An antibody Fv against a cupin barrel protein

The target was a Cupin 2 conserved barrel domain-containing protein from Pseudomonadota.

Target sequence: MLGLSGVLLFGLGVGTGLAAKTYADSKNRVEKDRTDLSGAPGMEVIASLAEYKPGDSLDLHSHPGIEASYVVQGASLGFAGEAPIKLTTGSTLLALRDIKHGDFKIVGDTSLKLYTVHIVDKGKPLYEFGN

Starting Fv, with heavy and light chains each numbered sequentially: VH: EVQLQESGAELMKPGASVKISCKATGYTFTRYAIEWIKQRPGHSLEWIGEILLGFNSIYYNEKVKGKVTFTADASSNTAYMQLSSLTSEDSAVYYCARDDVLNTYWGQGTTLTVSS VL: DIELTQSPATLSVTPGDSVSLSCRASQSISNDLHWYQQKSHESPRLLIKYASTLISGIPSRFSGSGSGTDFTLSINSVETEDFGVYFCQQTEIKPLTFGGGTKLDIK

Computed backbone of the complex, before any changes:
């Protein structure tokens, strides 16, 4: 059947548009690869490059699994009511299942660039926003 | 006011382990890394690494990997550094620090002496 | 690892002299270079952040300049309380590193 809005409308010959949507859940992320996690049915591995430009924000969110990240290019992160930090090039980050993180704005003049690997439940949104 | 208060001086024997604490006040503990810095007498400052709970990030300088373990307790706003298998090379002042874009705040230092 | 080379290792001066201390990085660190003063038995004291930003409460006789690989801390008209050891630190890329220090001594 012709699908619903973003999910089902692409059932016709618009596969390229659908494929692009299935690779990314965020405007700041370009999915590079995705594969099932051998030995853990129902889980998948998603490798991505992410860039947050000056003025971009990342709202508080979590994932239905783990996100491991390497900071390819560091940037300054601003917080409401507190002094900014510099997230340093070469940092490694590990966001655990369902643990909320984010809630910052890129300040200064340098983009934050990350290589990320998500190991998450298949069939769920990659981002769960909100508290 | 951002303040860092370290635990007191330690006198230890070779082969033992010790845990140094850094209690932080005056800010959102999980948003800022606690850095650890070593300084042997007459030597420069050596960055040991950091723990940043808000990103579940721990980074050890390769030179100290296997020697130190960082932990932190957000409920008490306290970071810890454990040093294992102590030798005389571990005798130093150990500082914790909290960095931001505007300033860096330092603990008062913990002197560790390892002697037979 | 980024190596920071400070020169000179020791600088002997008379109060009232103006001095410049050098810190050179083994690769570009943009402006992510910070200057500290340390006196005997004290924690390091931050003087300059991001190459040139003077920290609140630090006397205006201190200034910093440079970017990329070459950085300078300047003290205009050294006072007796300025004697001690000066360290540079980079925070551009992990692992974070410090220079070997410059001892500012009374002549």
């Amino acid at each position: 059947m012709l699908g619903l809005s973003g999910v089902l409308l692409f059932g016709l010959g618009v596969g390229t548009g659908l494929a692009a949507k299935t690779y990314a859940d965020s405007k700041n992320r370009v999915e590079k690869d995705r594969t099932d996690l051998s030995g853990a049915p129902g889980m998948e591995v998603i490798a991505s490059l992410a860039e947050y430009k000056p003025g971009d924000s990342l709202d508080l969110h979590s994932h239905p699994g783990i996100e491991a990240s390497y900071v390819v290019q560091g940037a300054s992160l601003g917080f409401a009511g507190e002094a900014p930090i510099k997230l340093t090039t070469g940092s490694t980050l590990l966001a655990l299942r369902d643990i909320k993180h984010g809630d910052f704005k890129i300040v200064g003049d340098t983009s934050l660039k990350l290589y990320t690997v998500h190991i998450v439940d298949k069939g769920k949104p990659l981002y769960e926003f909100g508290n | 006011e951002v303040q860092l208060q370290e635990s007191g001086a330690e006198l230890m024997k070779p082969g033992a382990s010790v845990k140094i604490s850094c209690k932080a006040t005056g800010y959102t503990f999980t948003r800022y890394a606690i850095e650890w810095i070593k300084q042997r007498p007459g030597h420069s400052l050596e960055w040991i690494g950091e723990i940043l709970l808000g990103f579940n990030s721990i980074y050890y300088n390769e030179k100290v990997k296997g020697k130190v373990t960082f932990t932190a307790d957000a409920s008490s706003n306290t970071a810890y550094m454990q040093l294992s298998s102590l030798t005389s090379e571990d005798s130093a002042v150990y500082y914790c620090a909290r960095d931001d874009v505007l300033n860096t705040y330092w603990g008062q230092g913990t002197t560790l002496t390892v002697s037979s | 690892d980024i190596e920071l080379t400070q020169s000179p290792a020791t600088l002997s001066v008379t109060p009232g002299d103006s001095v410049s201390l050098s810190c050179r990085a083994s690769q570009s660190i943009s402006n992510d270079l910070h200057w500290y003063q340390q006196k005997s038995h004290e924690s390091p004291r931050l003087l300059i952040k991001y190459a040139s930003t003077l920290i609140s409460g630090i006397p205006s006789r201190f200034s910093g300049s440079g970017s990329g690989t070459d950085f300078t801390l300047s003290i205009n008209s050294v006072e007796t309380e300025d004697f001690g050891v000066y360290f540079c630190q980079q925070t551009e890329i992990k692992p974070l590193t410090f220079g070997g220090g410059t001892k500012l001594d009374i002549k």

All structures were predicted and all outcomes computed by comparing the modelled interfaces; nothing was measured.

The first trial made the change heavy Leu102→Tyr in CDR-H3, where the leucine rested against target Ala83. The variant was predicted to bind more tightly and became the parent sequence, the basis for further changes. The tyrosine kept that contact and also reached target Pro84. Aromatic rings often stack well against proline, which may explain the gain.

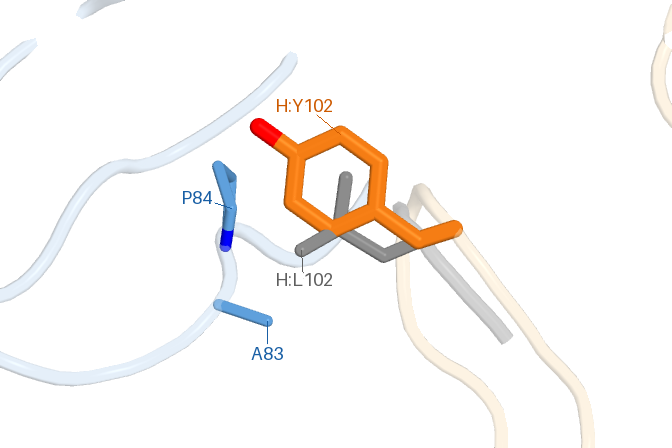
Heavy Leu102→Tyr, with the old side chain in gray, the new one in orange, and target Ala83 and Pro84 in blue. Dashes in these pictures mark polar contacts in a single prediction; the text follows the consensus of the predictions, so the two can differ.

Heavy Phe55→Asp, in CDR-H2, replaced a ring that lay against target Leu77, Leu93 and Phe104. The modelled interaction got weaker, and the phenylalanine stayed. The aspartate sat against target Leu94 and Ala95 instead. Nearby, heavy Asn56 lost its hold on target Leu94, and heavy Ser57 moved its hydrogen bond from the backbone of target Thr92 to that of Leu94. A small charged group was probably a poor match for the hydrophobic patch.

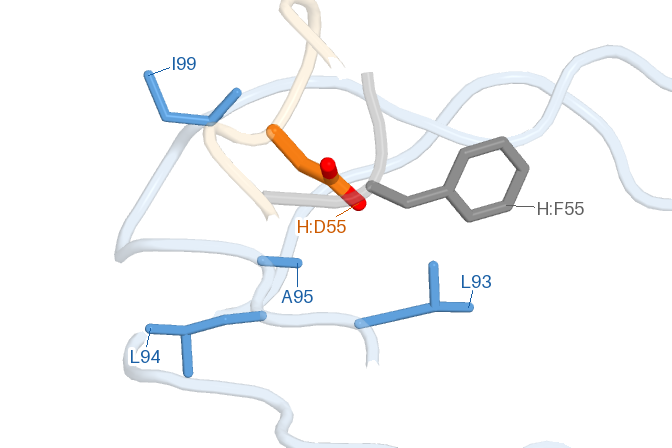
Heavy Phe55→Asp, with the old binder laid onto the new pose, beside target Leu93, Leu94, Ala95 and Ile99.

The next trial, heavy Tyr102→Glu, returned to the ring covering target Ala83 and Pro84. It underperformed in silico and was dropped. The glutamate only grazed those residues, and the light chain lost contacts with target Thr89 and Ser91. This nonpolar spot seemed to favor a broad ring over a flexible acid.

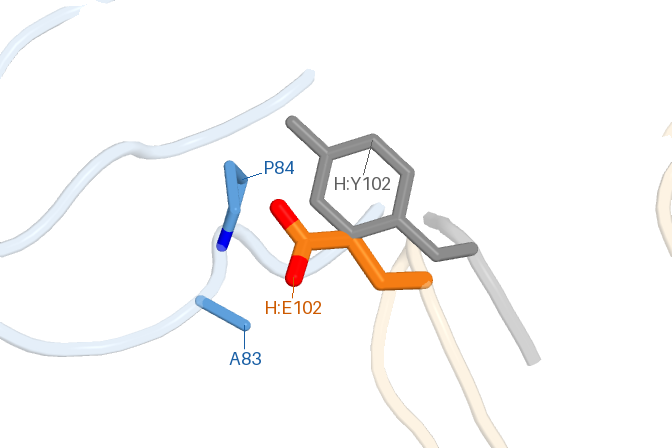
Heavy Tyr102→Glu beside target Ala83 and Pro84.

Light Glu92→Asp shortened a CDR-L3 side chain that formed a salt bridge with target Lys86. The change was predicted to be harmless but brought no gain, so it was not kept. The aspartate no longer made the bridge, which suggested that this pairing was dispensable, perhaps because light Asp32 also engaged the lysine.

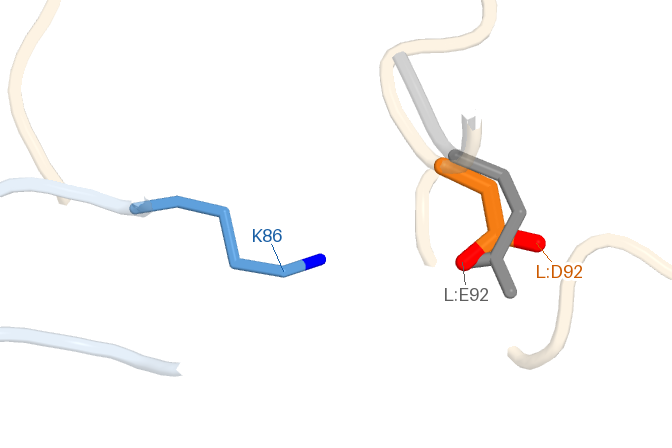
Light Glu92→Asp near target Lys86.

Light Asp32→Glu, in CDR-L1, lengthened that other partner of target Lys86. Predicted binding stayed about level, and the parent sequence stood. The salt bridge persisted, so the flexible lysine could apparently accommodate either acid.

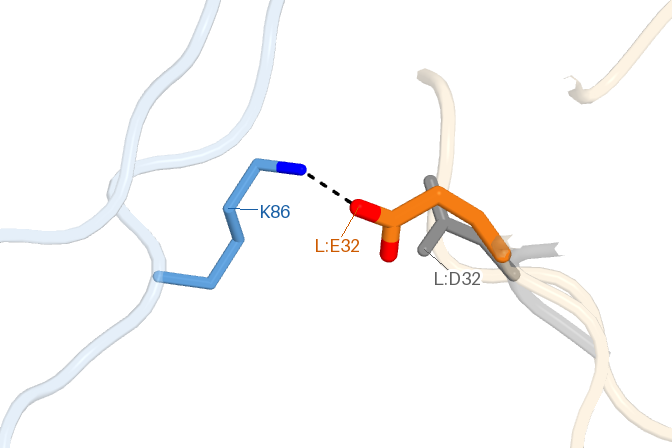
Light Asp32→Glu near target Lys86.

In CDR-H1, heavy Arg31→Asn replaced a residue that leaned on target Phe79 and formed salt bridges with target Glu82 and Asp103. The variant performed much like the parent sequence in silico and was set aside. The asparagine retained only the contact with Phe79. The bridges may have been worth little, as is common when charged groups must give up water to pair.

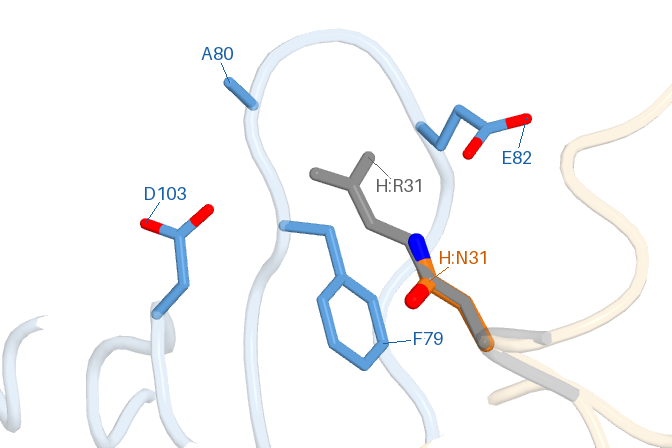
Heavy Arg31→Asn with target Phe79, Ala80, Glu82 and Asp103.

Heavy Ser57→Tyr altered a CDR-H2 residue that was hydrogen-bonded to the backbone of target Thr92. This change was predicted to be harmful and was discarded. The tyrosine merely brushed Thr92. Heavy Asn56 lost its contacts with target Leu94, as did light Ile93 with target Thr89, although heavy Tyr32 gained one with target Phe79. The ring was probably too large to place its hydroxyl where the serine's had been.

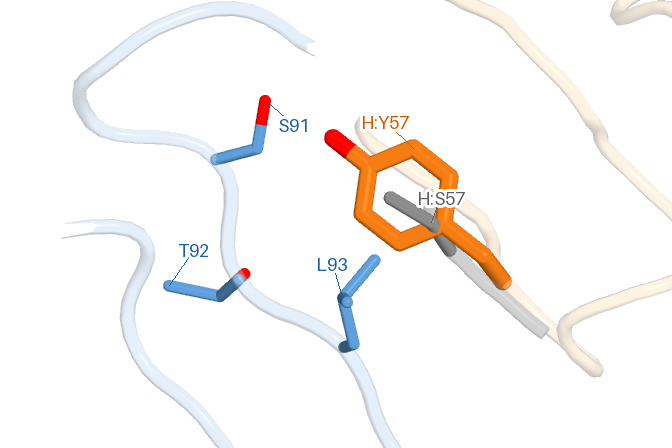
Heavy Ser57→Tyr alongside target Ser91, Thr92 and Leu93.

Light Lys94→Leu came next, in CDR-L3. The lysine lay against target Thr88 and Ser91, hydrogen-bonded to Ser91, and shared a backbone hydrogen bond with target Thr89. The modelled interaction got stronger, and the leucine joined heavy Tyr102 in the parent sequence. It gave up the bond to Ser91 but kept the other contacts and added packing against target Gly90. A snug nonpolar fit, with no charge to bury, plausibly outweighed the lost bond.

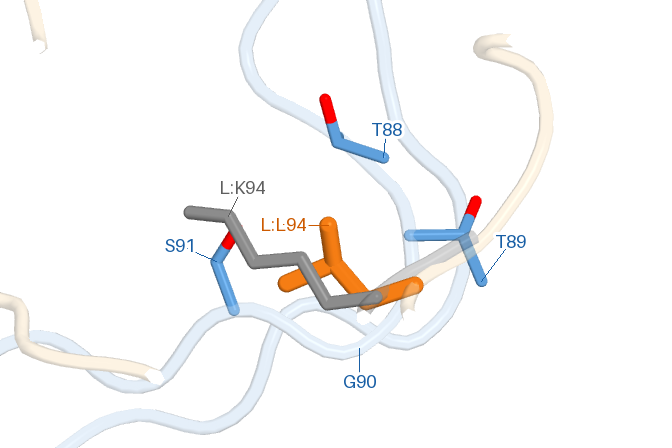
Light Lys94→Leu with target Thr88, Thr89, Gly90 and Ser91.

Light Thr91→Ser removed a methyl group from a CDR-L3 residue in marginal contact with target Lys86 and Thr88. Predicted binding was essentially unchanged, and the threonine was retained. The serine's backbone formed a hydrogen bond to Lys86 while light Glu92 lost its salt bridge there, so the lysine may simply have traded partners.

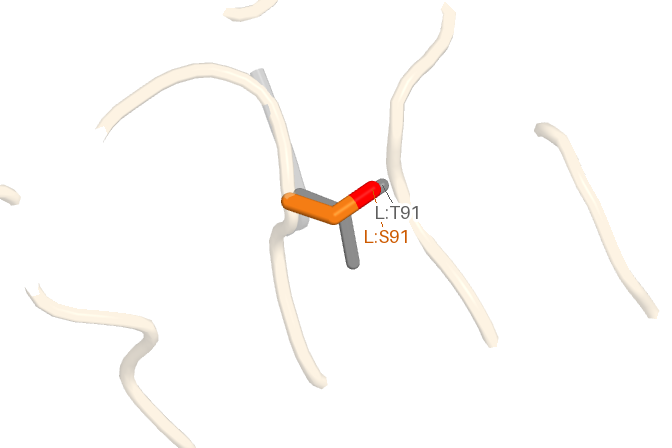
Light Thr91→Ser, with no target residue close enough to be drawn.

Heavy Gly54→Asn added a side chain at a CDR-H2 position that had no consistent contact with the target. The change was neutral in silico and was not adopted. The asparagine found no lasting partner either, which probably explains the result.

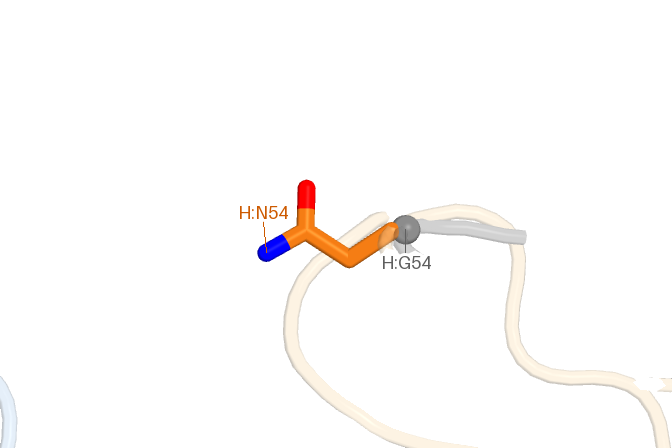
Heavy Gly54→Asn, with no target residue near enough to show.

Heavy Thr30→Ile concerned a CDR-H1 residue that also lay off the contact surface. The modelled interaction was about as strong as before, and the parent sequence was left alone. The isoleucine made no stable contact, so its nonpolar bulk presumably had nothing to cover.

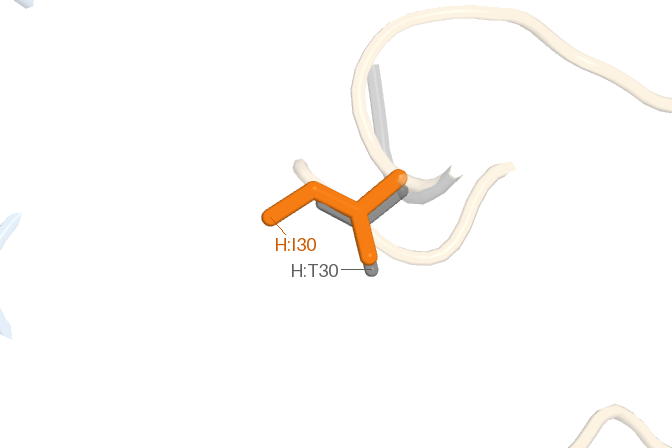
Heavy Thr30→Ile, with no target residue within drawing range.

Heavy Ile58→Leu moved the branch point of a CDR-H2 side chain that only skimmed target Thr92. It was predicted to be neither helpful nor harmful and was not carried forward. The leucine touched Thr92 just as lightly, probably too lightly for its shape to matter.

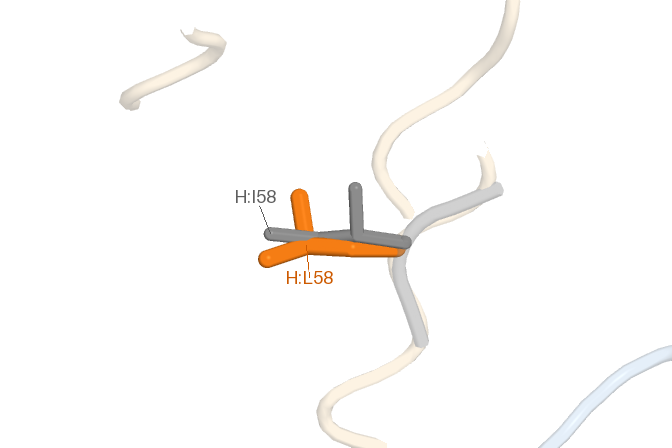
Heavy Ile58→Leu, shown without target residues.

Light Leu94→Gly removed the side chain that covered target Thr88, Gly90 and Ser91, at the position whose backbone bonded to target Thr89. The variant was predicted to bind far more weakly and was rejected. The glycine held no steady contact, not even the backbone bond, and light Ile93 came away from Thr89. The pose shifted, with new heavy-chain contacts to target Phe79, Thr92 and Leu96 that evidently did not compensate. The leucine had probably anchored CDR-L3, and glycine's flexibility may have compounded its loss.

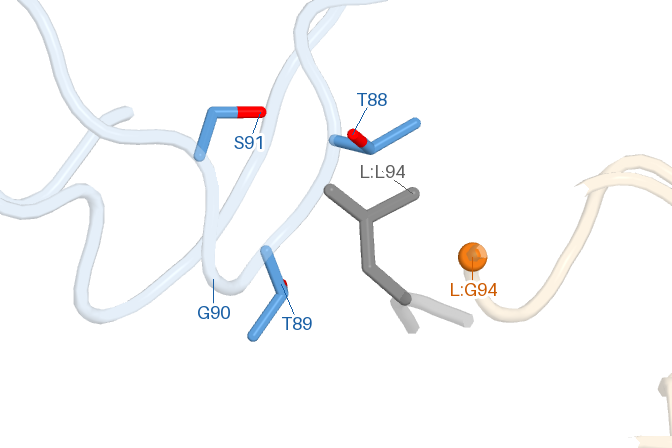
Light Leu94→Gly with target Thr88, Thr89, Gly90 and Ser91.

Heavy Arg31→Ala trimmed the arginine, which in this parent sequence touched target Phe79 and paired with target Glu82. Computed binding hardly moved, and the arginine remained. The alanine rested against Glu82, while heavy Tyr32 gained a hydrogen bond to that residue and heavy Phe55 reached Phe79. These neighbors may have compensated, and again the positive charge appeared unnecessary.

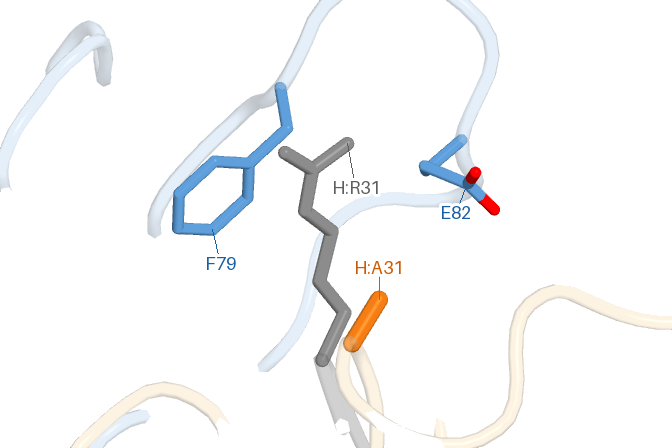
Heavy Arg31→Ala beside target Phe79 and Glu82.

Light Leu94→Ile put an isomer in place of the leucine lying across target Thr88, Gly90 and Ser91. It underperformed the parent sequence in silico, so the leucine stayed. The isoleucine preserved the backbone bond to target Thr89 and most of the packing but missed Gly90, as the lysine had just before its replacement. Leucine, branching farther from the backbone, seemed better shaped to reach that glycine.

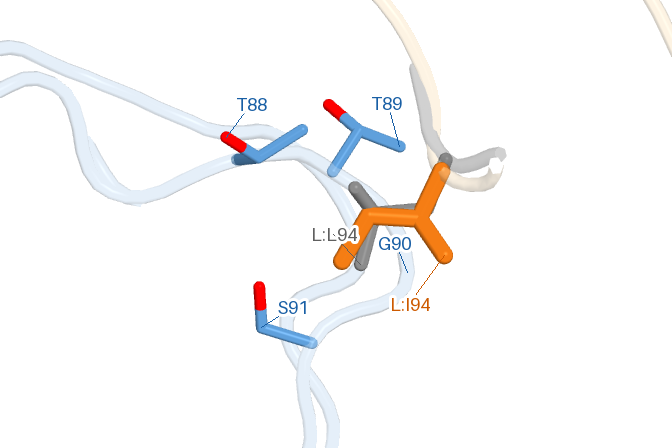
Light Leu94→Ile with target Thr88, Thr89, Gly90 and Ser91.

Heavy Phe55→His exchanged one ring for another. The phenylalanine now contacted target Leu77 and Leu93 and shared a backbone hydrogen bond with target Leu94. The modelled interaction weakened, and the change was not kept. The histidine held the backbone bond and the contact with Leu93 but lost Leu77. Taken with the aspartate trial, this suggested that the patch favored a larger, less polar side chain.

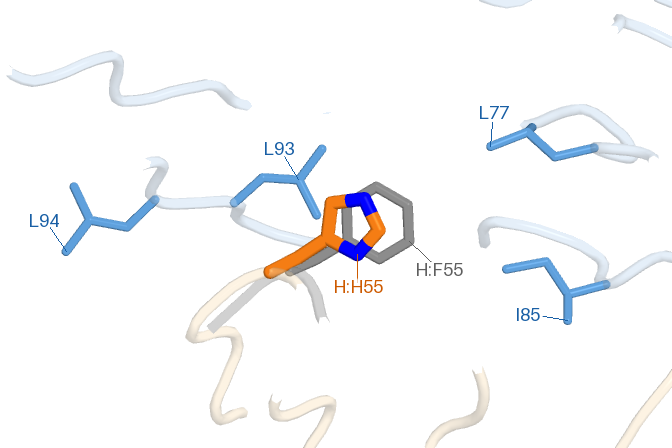
Heavy Phe55→His among target Leu77, Ile85, Leu93 and Leu94.

The best design overall was therefore heavy Leu102→Tyr + light Lys94→Leu. It was predicted to bind more tightly than the starting Fv, and its interface was modelled with confidence.

Final sequence: VH: EVQLQESGAELMKPGASVKISCKATGYTFTRYAIEWIKQRPGHSLEWIGEILLGFNSIYYNEKVKGKVTFTADASSNTAYMQLSSLTSEDSAVYYCARDDVYNTYWGQGTTLTVSS VL: DIELTQSPATLSVTPGDSVSLSCRASQSISNDLHWYQQKSHESPRLLIKYASTLISGIPSRFSGSGSGTDFTLSINSVETEDFGVYFCQQTEILPLTFGGGTKLDIK

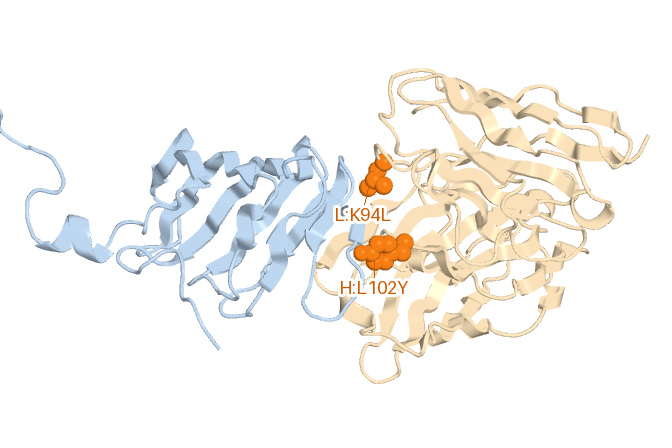
The whole final complex, with the target in pale blue, the binder in pale orange, and the changed side chains, heavy Tyr102 and light Leu94, as orange spheres.

For this target, the predictions favored uncharged, well-fitting side chains at three sites: phenylalanine at heavy 55 against target Leu77 and Leu93, tyrosine at heavy 102 over target Ala83 and Pro84, and leucine at light 94 across target Thr88, Gly90 and Ser91. They also favored a small hydrogen-bonding serine at heavy 57, next to the backbone of target Thr92. Heavy Tyr32, Asn56 and Val101 made further bonds to the target's backbone, but were never varied.

The salt bridges from heavy 31 and light 92 could each be lost at little predicted cost, either acid served at light 32, and changes at the fringe gained nothing. What the predictions disfavored was an acid at heavy 55 or 102, a more polar ring at heavy 55, a bulky ring at heavy 57, a β-branched isoleucine at light 94 and, most strongly, removing the side chain at light 94 altogether.